Designing a minibinder against a carrier domain-containing protein

Target, from a carrier domain-containing protein: MDELIKELKIKLIDTLNLMDVTPDDIDENAQFVGGELGIDSIDVLEMVVMIEKDYQVTINNKEIGEKVFSTLTALAEYISENSSRSSS

Starting minibinder, 69 residues: SPPTEPQLAERLRPFAVRYLREAARNGEDLDAAARSLTKMRMAVNGGAISDENIYRAIDEALRQVKAEQ

Predicted structure:
């Protein structure tokens, strides 16, 4: 879980092109949308597409979308439970 | 100030174009990809863009990418 959260922080910075932000700046338990990072609903859509591509997890339901994008930790838990990536 | 609905809709269209171009490069069905993107947008939209404008932006992107094929 901690490795996945660290990886997601890097992917968030890269996917959303966040300037002057390091992984250590991101609080995985803070509100995701509308928090200190200024993430809006288009930014979240970019994340949804990246998650499908990189983790083979589809988020296309309002209830799930609202739940998993509450915090980065919630997103990581959902990915961990639902990813089709094989464990090695 | 938070982005307005027209500003968000104007950002959705080029995003949809990029998404559908990648689907085309992967040999995916573009109509199915557009339907998938619509569902993903609806899942995270939170009311920011009206349904009509979501459909319009994605349909315009779909027509553009089909014309490129």
């Amino acid at each position: 879980m901690d490795e996945l959260i660290k990886e997601l922080k890097i992917k968030l910075i890269d996917t959303l092109n966040l300037m002057d932000v390091t992984p250590d700046d991101i609080d995985e338990n803070a509100q995701f949308v509308g928090g200190e990072l200024g993430i809006d609903s288009i930014d979240v859509l970019e994340m949804v597409v990246m998650i499908e591509k990189d983790y083979q997890v589809t988020i296309n339901n309002k209830e799930i979308g609202e739940k998993v994008f509450s915090t980065l930790t919630a997103l990581a838990e959902y990915i961990s439970e639902n990813s089709s990536r094989s464990s090695s | 100030s938070p982005p307005t609905e027209p500003q968000l809709a104007e950002r959705l269209r080029p995003f949809a174009v990029r998404y559908l171009r990648e689907a085309a490069r992967n040999g995916e069905d573009l109509d199915a990809a557009a339907r998938s993107l619509t569902k993903m947008r609806m899942a995270v939209n939170g009311g920011a863009i009206s349904d009509e404008n979501i459909y319009r932006a994605i349909d315009e992107a779909l027509r553009q990418v089909k014309a490129e094929q």

The site centres on the target's hydrophobic Ile42, Val44, Leu45, Val48 and Val49, bordered by its charged Asp40, Asp43, Glu46, Glu52 and Lys53 and a loop carrying Asn60 and Asn61. Two binder helices cover it, the first presenting Arg11, Leu12, Phe15, Tyr19 and Glu22, the second Leu37, Met40, Arg41, Ala43 and Val44.

All structures, and all effects on binding, are computed rather than measured. Each variant is made from the working design, the best so far, and compared with it.

What does R18H/A43H do to the starting design?

Result: Predicted affinity falls sharply. Originally, binder Arg18 only grazes target Glu46, while binder Ala43 rests against target Asn60 and Asn61. With both histidines present, the binder cannot be placed reliably. A bulky ring may crowd the target loop, but the two effects cannot be separated. The starting design stays.

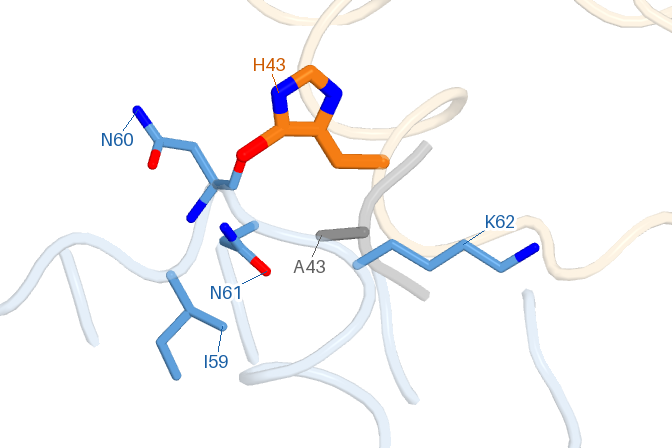
A43H beside target Asn60 and Asn61, with the old side chain gray, the new one orange and target residues blue. Here and below, any dashes link polar atoms that lie close in one sampled model; the text counts only contacts that most of the models share.

How does Y19F fare?

Result: Predicted affinity is about the same, and the binder keeps Tyr19. Either ring lies against target Val49, which suggests that the tyrosine hydroxyl adds little to this hydrophobic contact.

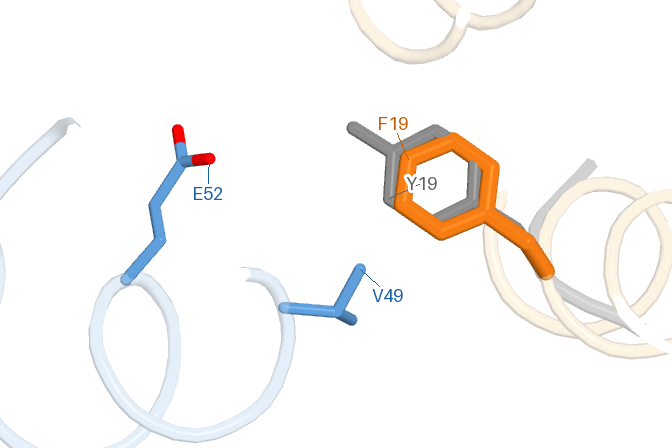
Y19F with target Val49 and Glu52.

What happens with Y19L/M40R?

Result: This is a poorer predicted binder and is dropped. Binder Leu19 still meets target Val49, and binder Arg40 keeps methionine's contact with target Val48 while adding a salt bridge to Glu52. Losing the aromatic ring or accommodating arginine may cost more than the bridge returns, though this pair cannot show which.

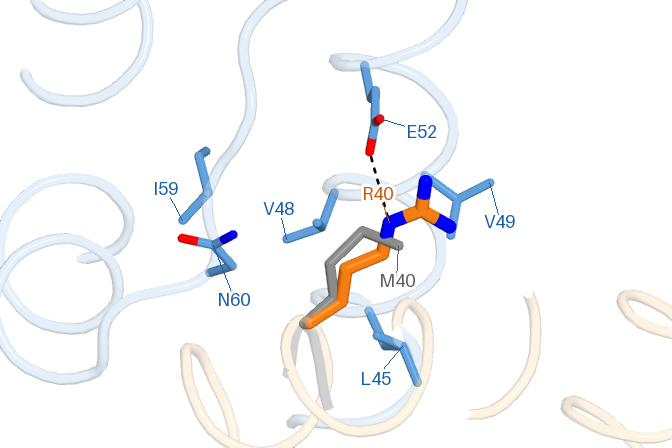
M40R with target Val48, Glu52 and their neighbours.

What is the effect of M40K?

Result: Predicted affinity rises, and M40K enters the working design. Like methionine, binder Lys40 lies against target Val48, but it also forms a salt bridge with target Glu52. A slender hydrocarbon chain ending in a compact positive charge seems well suited to this boundary between hydrophobic and acidic surface.

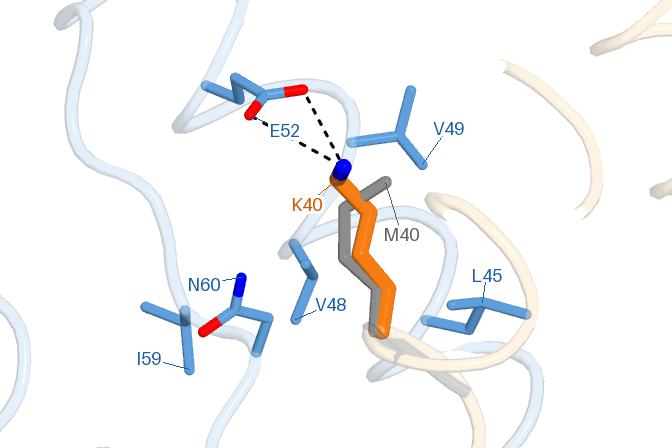
M40K with target Leu45, Val48 and Glu52.

How does K40R compare?

Result: Predicted affinity falls, so the binder retains Lys40. Both side chains touch target Val48 and pair with Glu52, so the contacts do not explain the difference. Arginine's broad, flat tip may fit less comfortably; a positive charge alone appears insufficient.

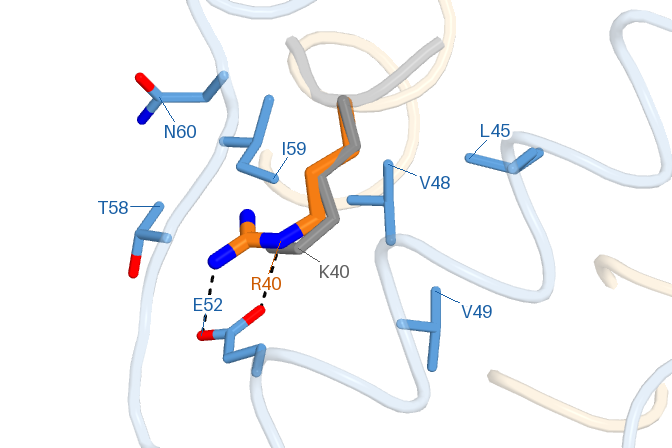
K40R with target Val48, Glu52 and Thr58.

What follows from E22D/A43E?

Result: The variant is a poorer predicted binder and is set aside. Binder Asp22 preserves the salt bridge to target Lys53. Binder Glu43 touches target Asn60 but loses alanine's contact with Asn61, and binder Val44 parts from target Phe69. A larger, charged residue may unsettle the second helix, although the shorter acid at binder position 22 could also contribute.

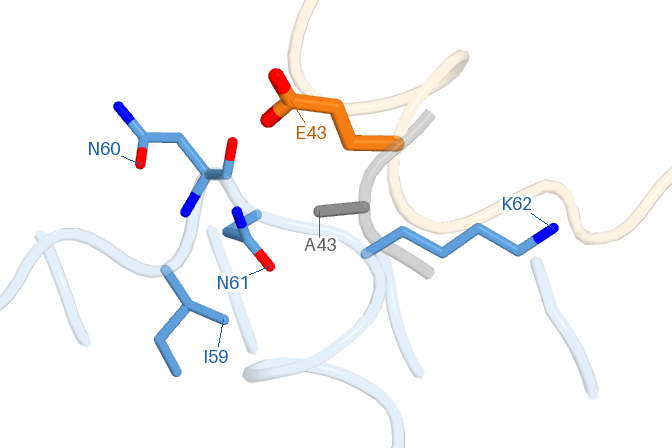
A43E with target Ile59, Asn60, Asn61 and Lys62.

What does K40S do?

Result: Predicted affinity drops, and lysine stays. Binder Ser40 only skims the surface around target Val48 and Glu52. It is probably too short to replace lysine's packing, and it has no charge for the salt bridge.

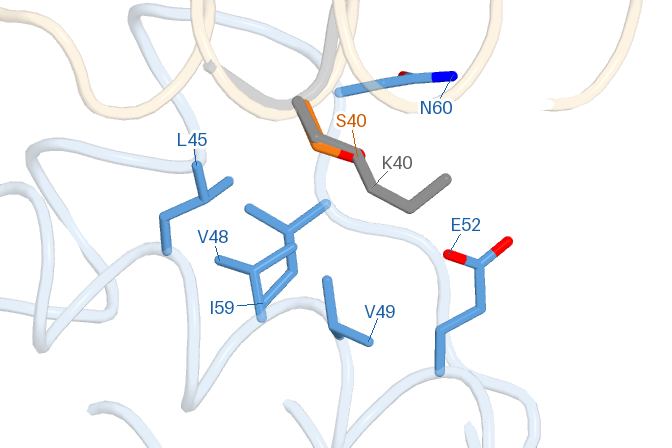
K40S with target Val48, Glu52 and Ile59.

How does G46F, in a binder loop, turn out?

Result: It makes a better predicted binder and joins M40K in the working design. Binder Gly46 has no consistent contact with the target, whereas phenylalanine reaches target Val33, Val44, Gly65 and Glu66. Binder Val44 also gains a contact with target Val48. The ring probably helps by burying surface that glycine, lacking a side chain, leaves uncovered.

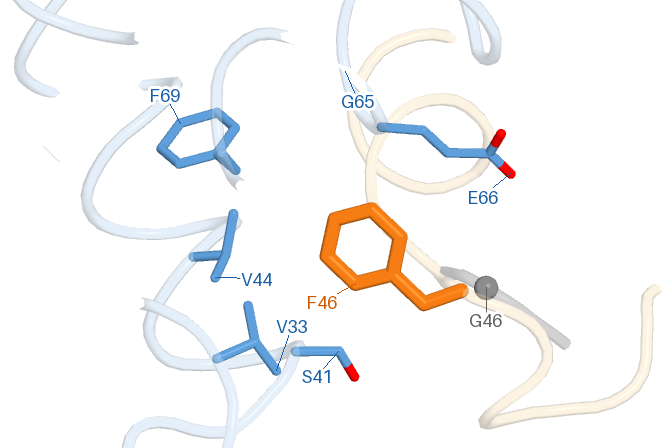
G46F with target Val33, Val44, Gly65 and Glu66.

What comes of R11A/N45D?

Result: Predicted affinity falls steeply, and neither mutation is kept. Binder Arg11 forms salt bridges with target Asp40 and Asp43 and leans on Ile42; alanine retains only a faint touch on that isoleucine. Binder residue 45 grazes target Ser41 in either form. Binder Leu8 also loses target Ile42, and binder Phe46 loses target Val44. The missing bridges are a likely cause, but adding negative charge near an acidic surface may hurt too.

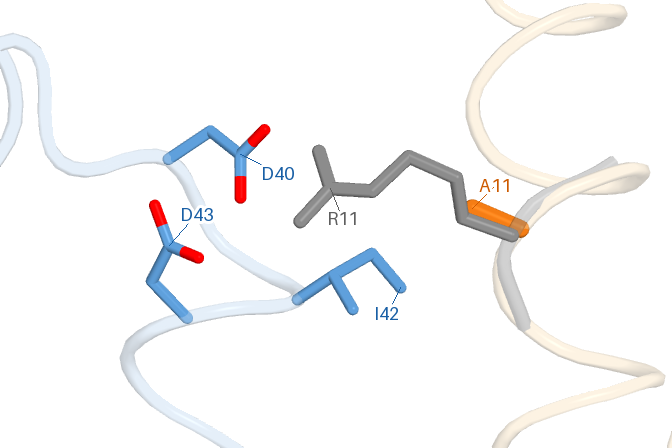
R11A with target Asp40, Ile42 and Asp43.

What is the outcome of R41K/I49M?

Result: Predicted affinity rises, and both mutations are carried forward. Binder Lys41 keeps a hydrogen bond to target Ser41 and contact with Leu45, giving up arginine's bond to that serine's backbone while gaining packing against target Ile42. In the binder loop, Ile49 just brushes target Ile42, and its methionine replacement has no lasting contact. Lysine's new packing could explain the gain, but neither mutation is tested alone.

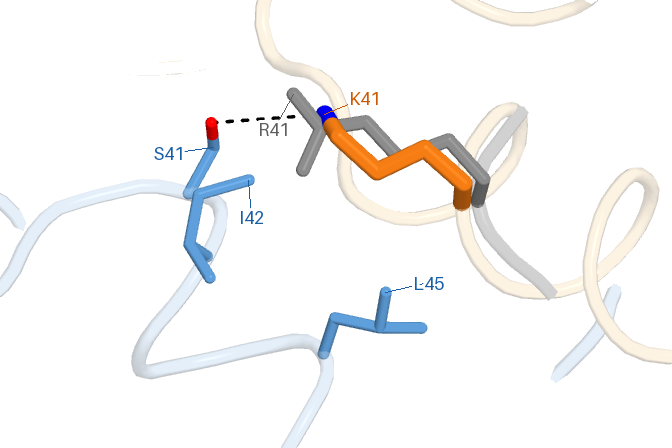
R41K with target Ser41, Ile42 and Leu45.

How does the design respond to A43L?

Result: It becomes a poorer predicted binder, so alanine remains. Binder Leu43 meets the same target residues, Asn60 and Asn61. Its extra hydrophobic bulk finds no new partner and may sit awkwardly against this polar loop.

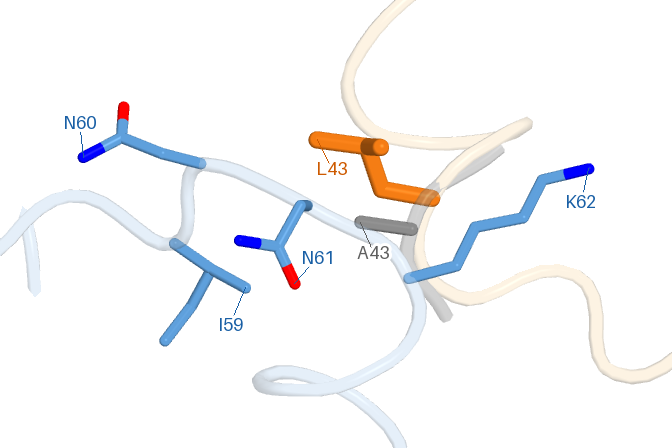
A43L with target Asn60, Asn61 and their neighbours.

What about L37I?

Result: Predicted affinity holds roughly steady, and the binder keeps Leu37. Both isomers rest against target Leu45, suggesting that this hydrophobic contact tolerates a shift in side-chain branching.

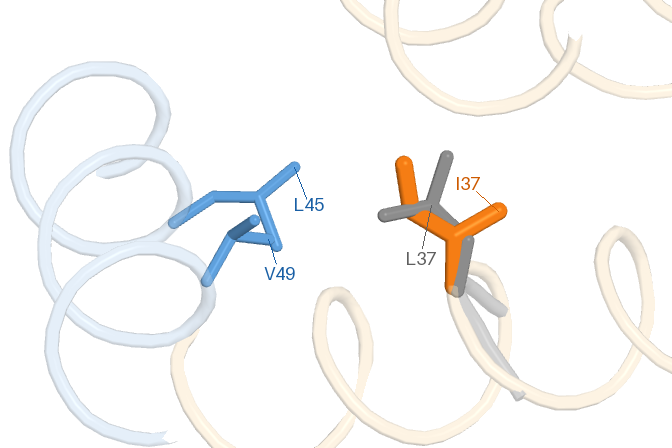
L37I with target Leu45 and Val49.

What does L8N do in the binder's first helix?

Result: Predicted affinity falls, and the mutation is discarded. Binder Leu8 lies against target Asp40 and Ile42; asparagine keeps the latter contact and hydrogen-bonds to target Ser41. Binder Arg11 gains a salt bridge to target Glu46, and binder Phe46 gains contact with target Ser41. These additions apparently fail to repay the loss of leucine's hydrophobic surface, perhaps because burying an amide means stripping away its water.

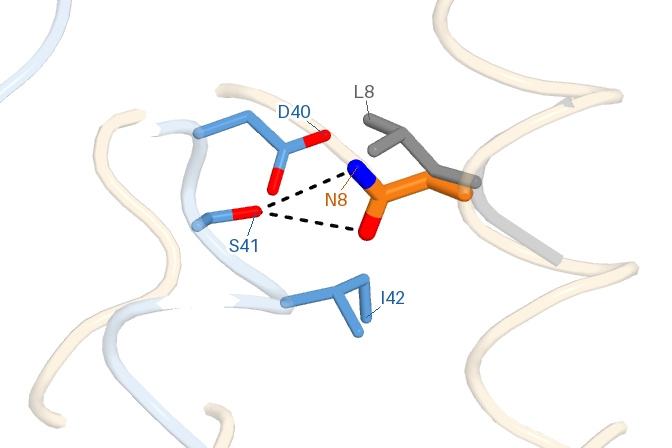
L8N with target Asp40, Ser41 and Ile42.

How does M42L, in the binder's second helix, fare?

Result: The variant is a comparable predicted binder and is not adopted. Either side chain makes only glancing contact with target Lys62. The salt bridge between binder Glu22 and target Lys53 disappears, hinting that it contributes little.

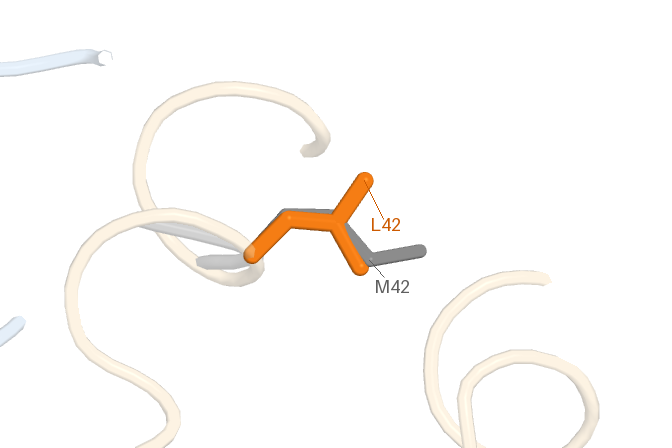
M42L, with no target residue near enough to be drawn.

What happens with F46V?

Result: Predicted affinity declines, so the binder keeps Phe46. The ring's contacts with target Val33, Val44, Gly65 and Glu66 vanish, and binder Val44 loses target Val48. Valine is hydrophobic too, but seems to lack the reach needed here.

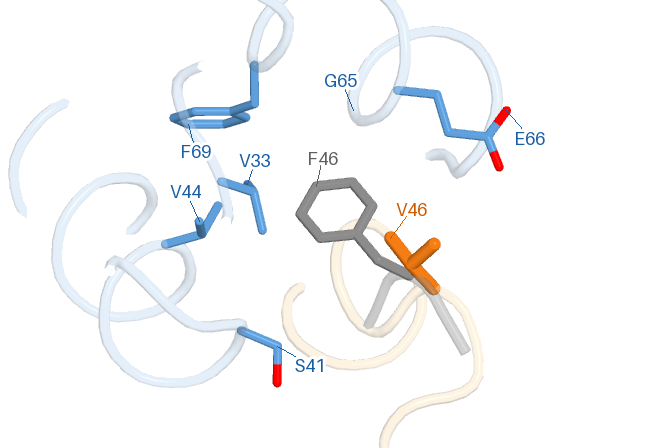
F46V with target Val33, Val44, Gly65 and Glu66.

What is the effect of Y19R/K40I?

Result: This is a far poorer predicted binder, and the working design stands. Beforehand, binder Tyr19 covers target Val49, and binder Lys40 engages target Val48 and Glu52. The variant yields no trustworthy arrangement from which to read new contacts. Placing a charge by a hydrophobic residue and removing a salt-bridge partner could each do harm.

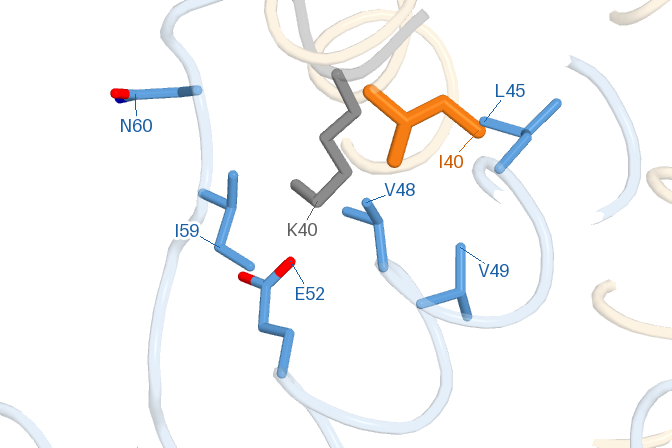
K40I with target Val48, Val49 and Glu52.

How does A43Q turn out?

Result: Predicted affinity falls, and alanine is retained. Binder Gln43 keeps the contacts with target Asn60 and Asn61 and adds a hydrogen bond to the Asn60 backbone, while binder Arg18 gains a salt bridge to target Glu46. These contacts do not account for the decline, but every variant with a larger residue at binder position 43 does worse, suggesting limited room.

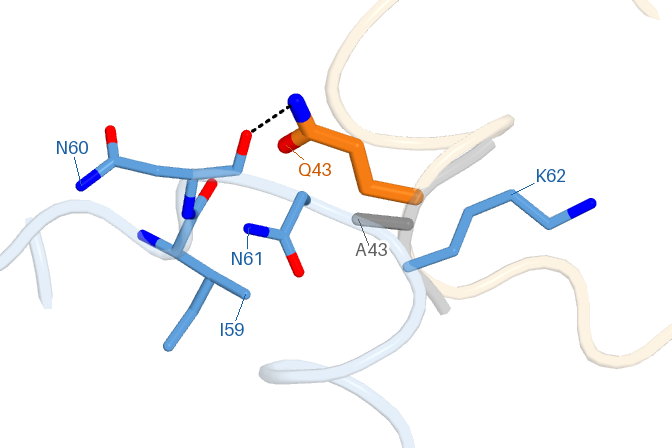
A43Q with target Ile59, Asn60, Asn61 and Lys62.

The best design overall carries M40K/R41K/G46F/I49M. It is a far better predicted binder than the starting design, and its interface is modelled with confidence.

Final sequence: SPPTEPQLAERLRPFAVRYLREAARNGEDLDAAARSLTKKKMAVNFGAMSDENIYRAIDEALRQVKAEQ

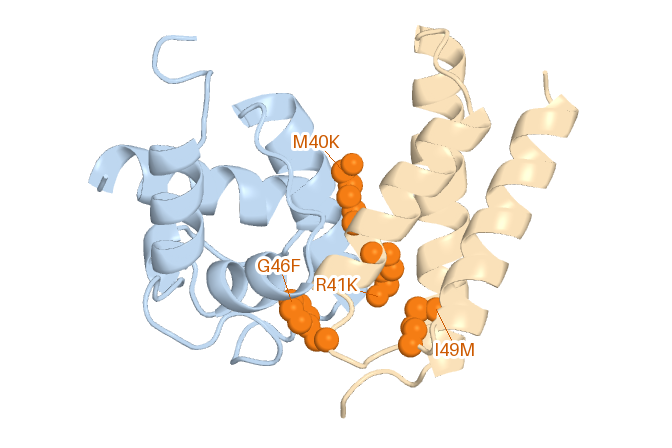
The final complex, with the target pale blue, the binder pale orange and the side chains of M40K/R41K/G46F/I49M as orange spheres.

The predictions favor a binder that covers the target's hydrophobic centre and answers the acids around it. Binder Leu8, Leu12, Phe15, Tyr19, Leu37 and Val44 provide the cover, with phenylalanine tolerated at position 19 and isoleucine at 37. A large aromatic residue at binder position 46 extends it toward target Val33 and Gly65. For charge, the favored binder has Arg11 facing target Asp40 and Asp43, and lysine specifically at position 40, spanning target Val48 and Glu52. Binder Lys41, favored together with Met49, combines a hydrogen bond with hydrophobic packing, while position 43 does best as a small alanine.

On the binder, the predictions argue against bulk at position 43, a small side chain at 46, a polar one at 8, and arginine or serine at 40. They also strongly disfavor the combinations that remove Arg11 or Lys40. An added hydrogen bond or salt bridge is no guarantee of higher predicted affinity: the side chain that makes it must apparently also suit the space it occupies.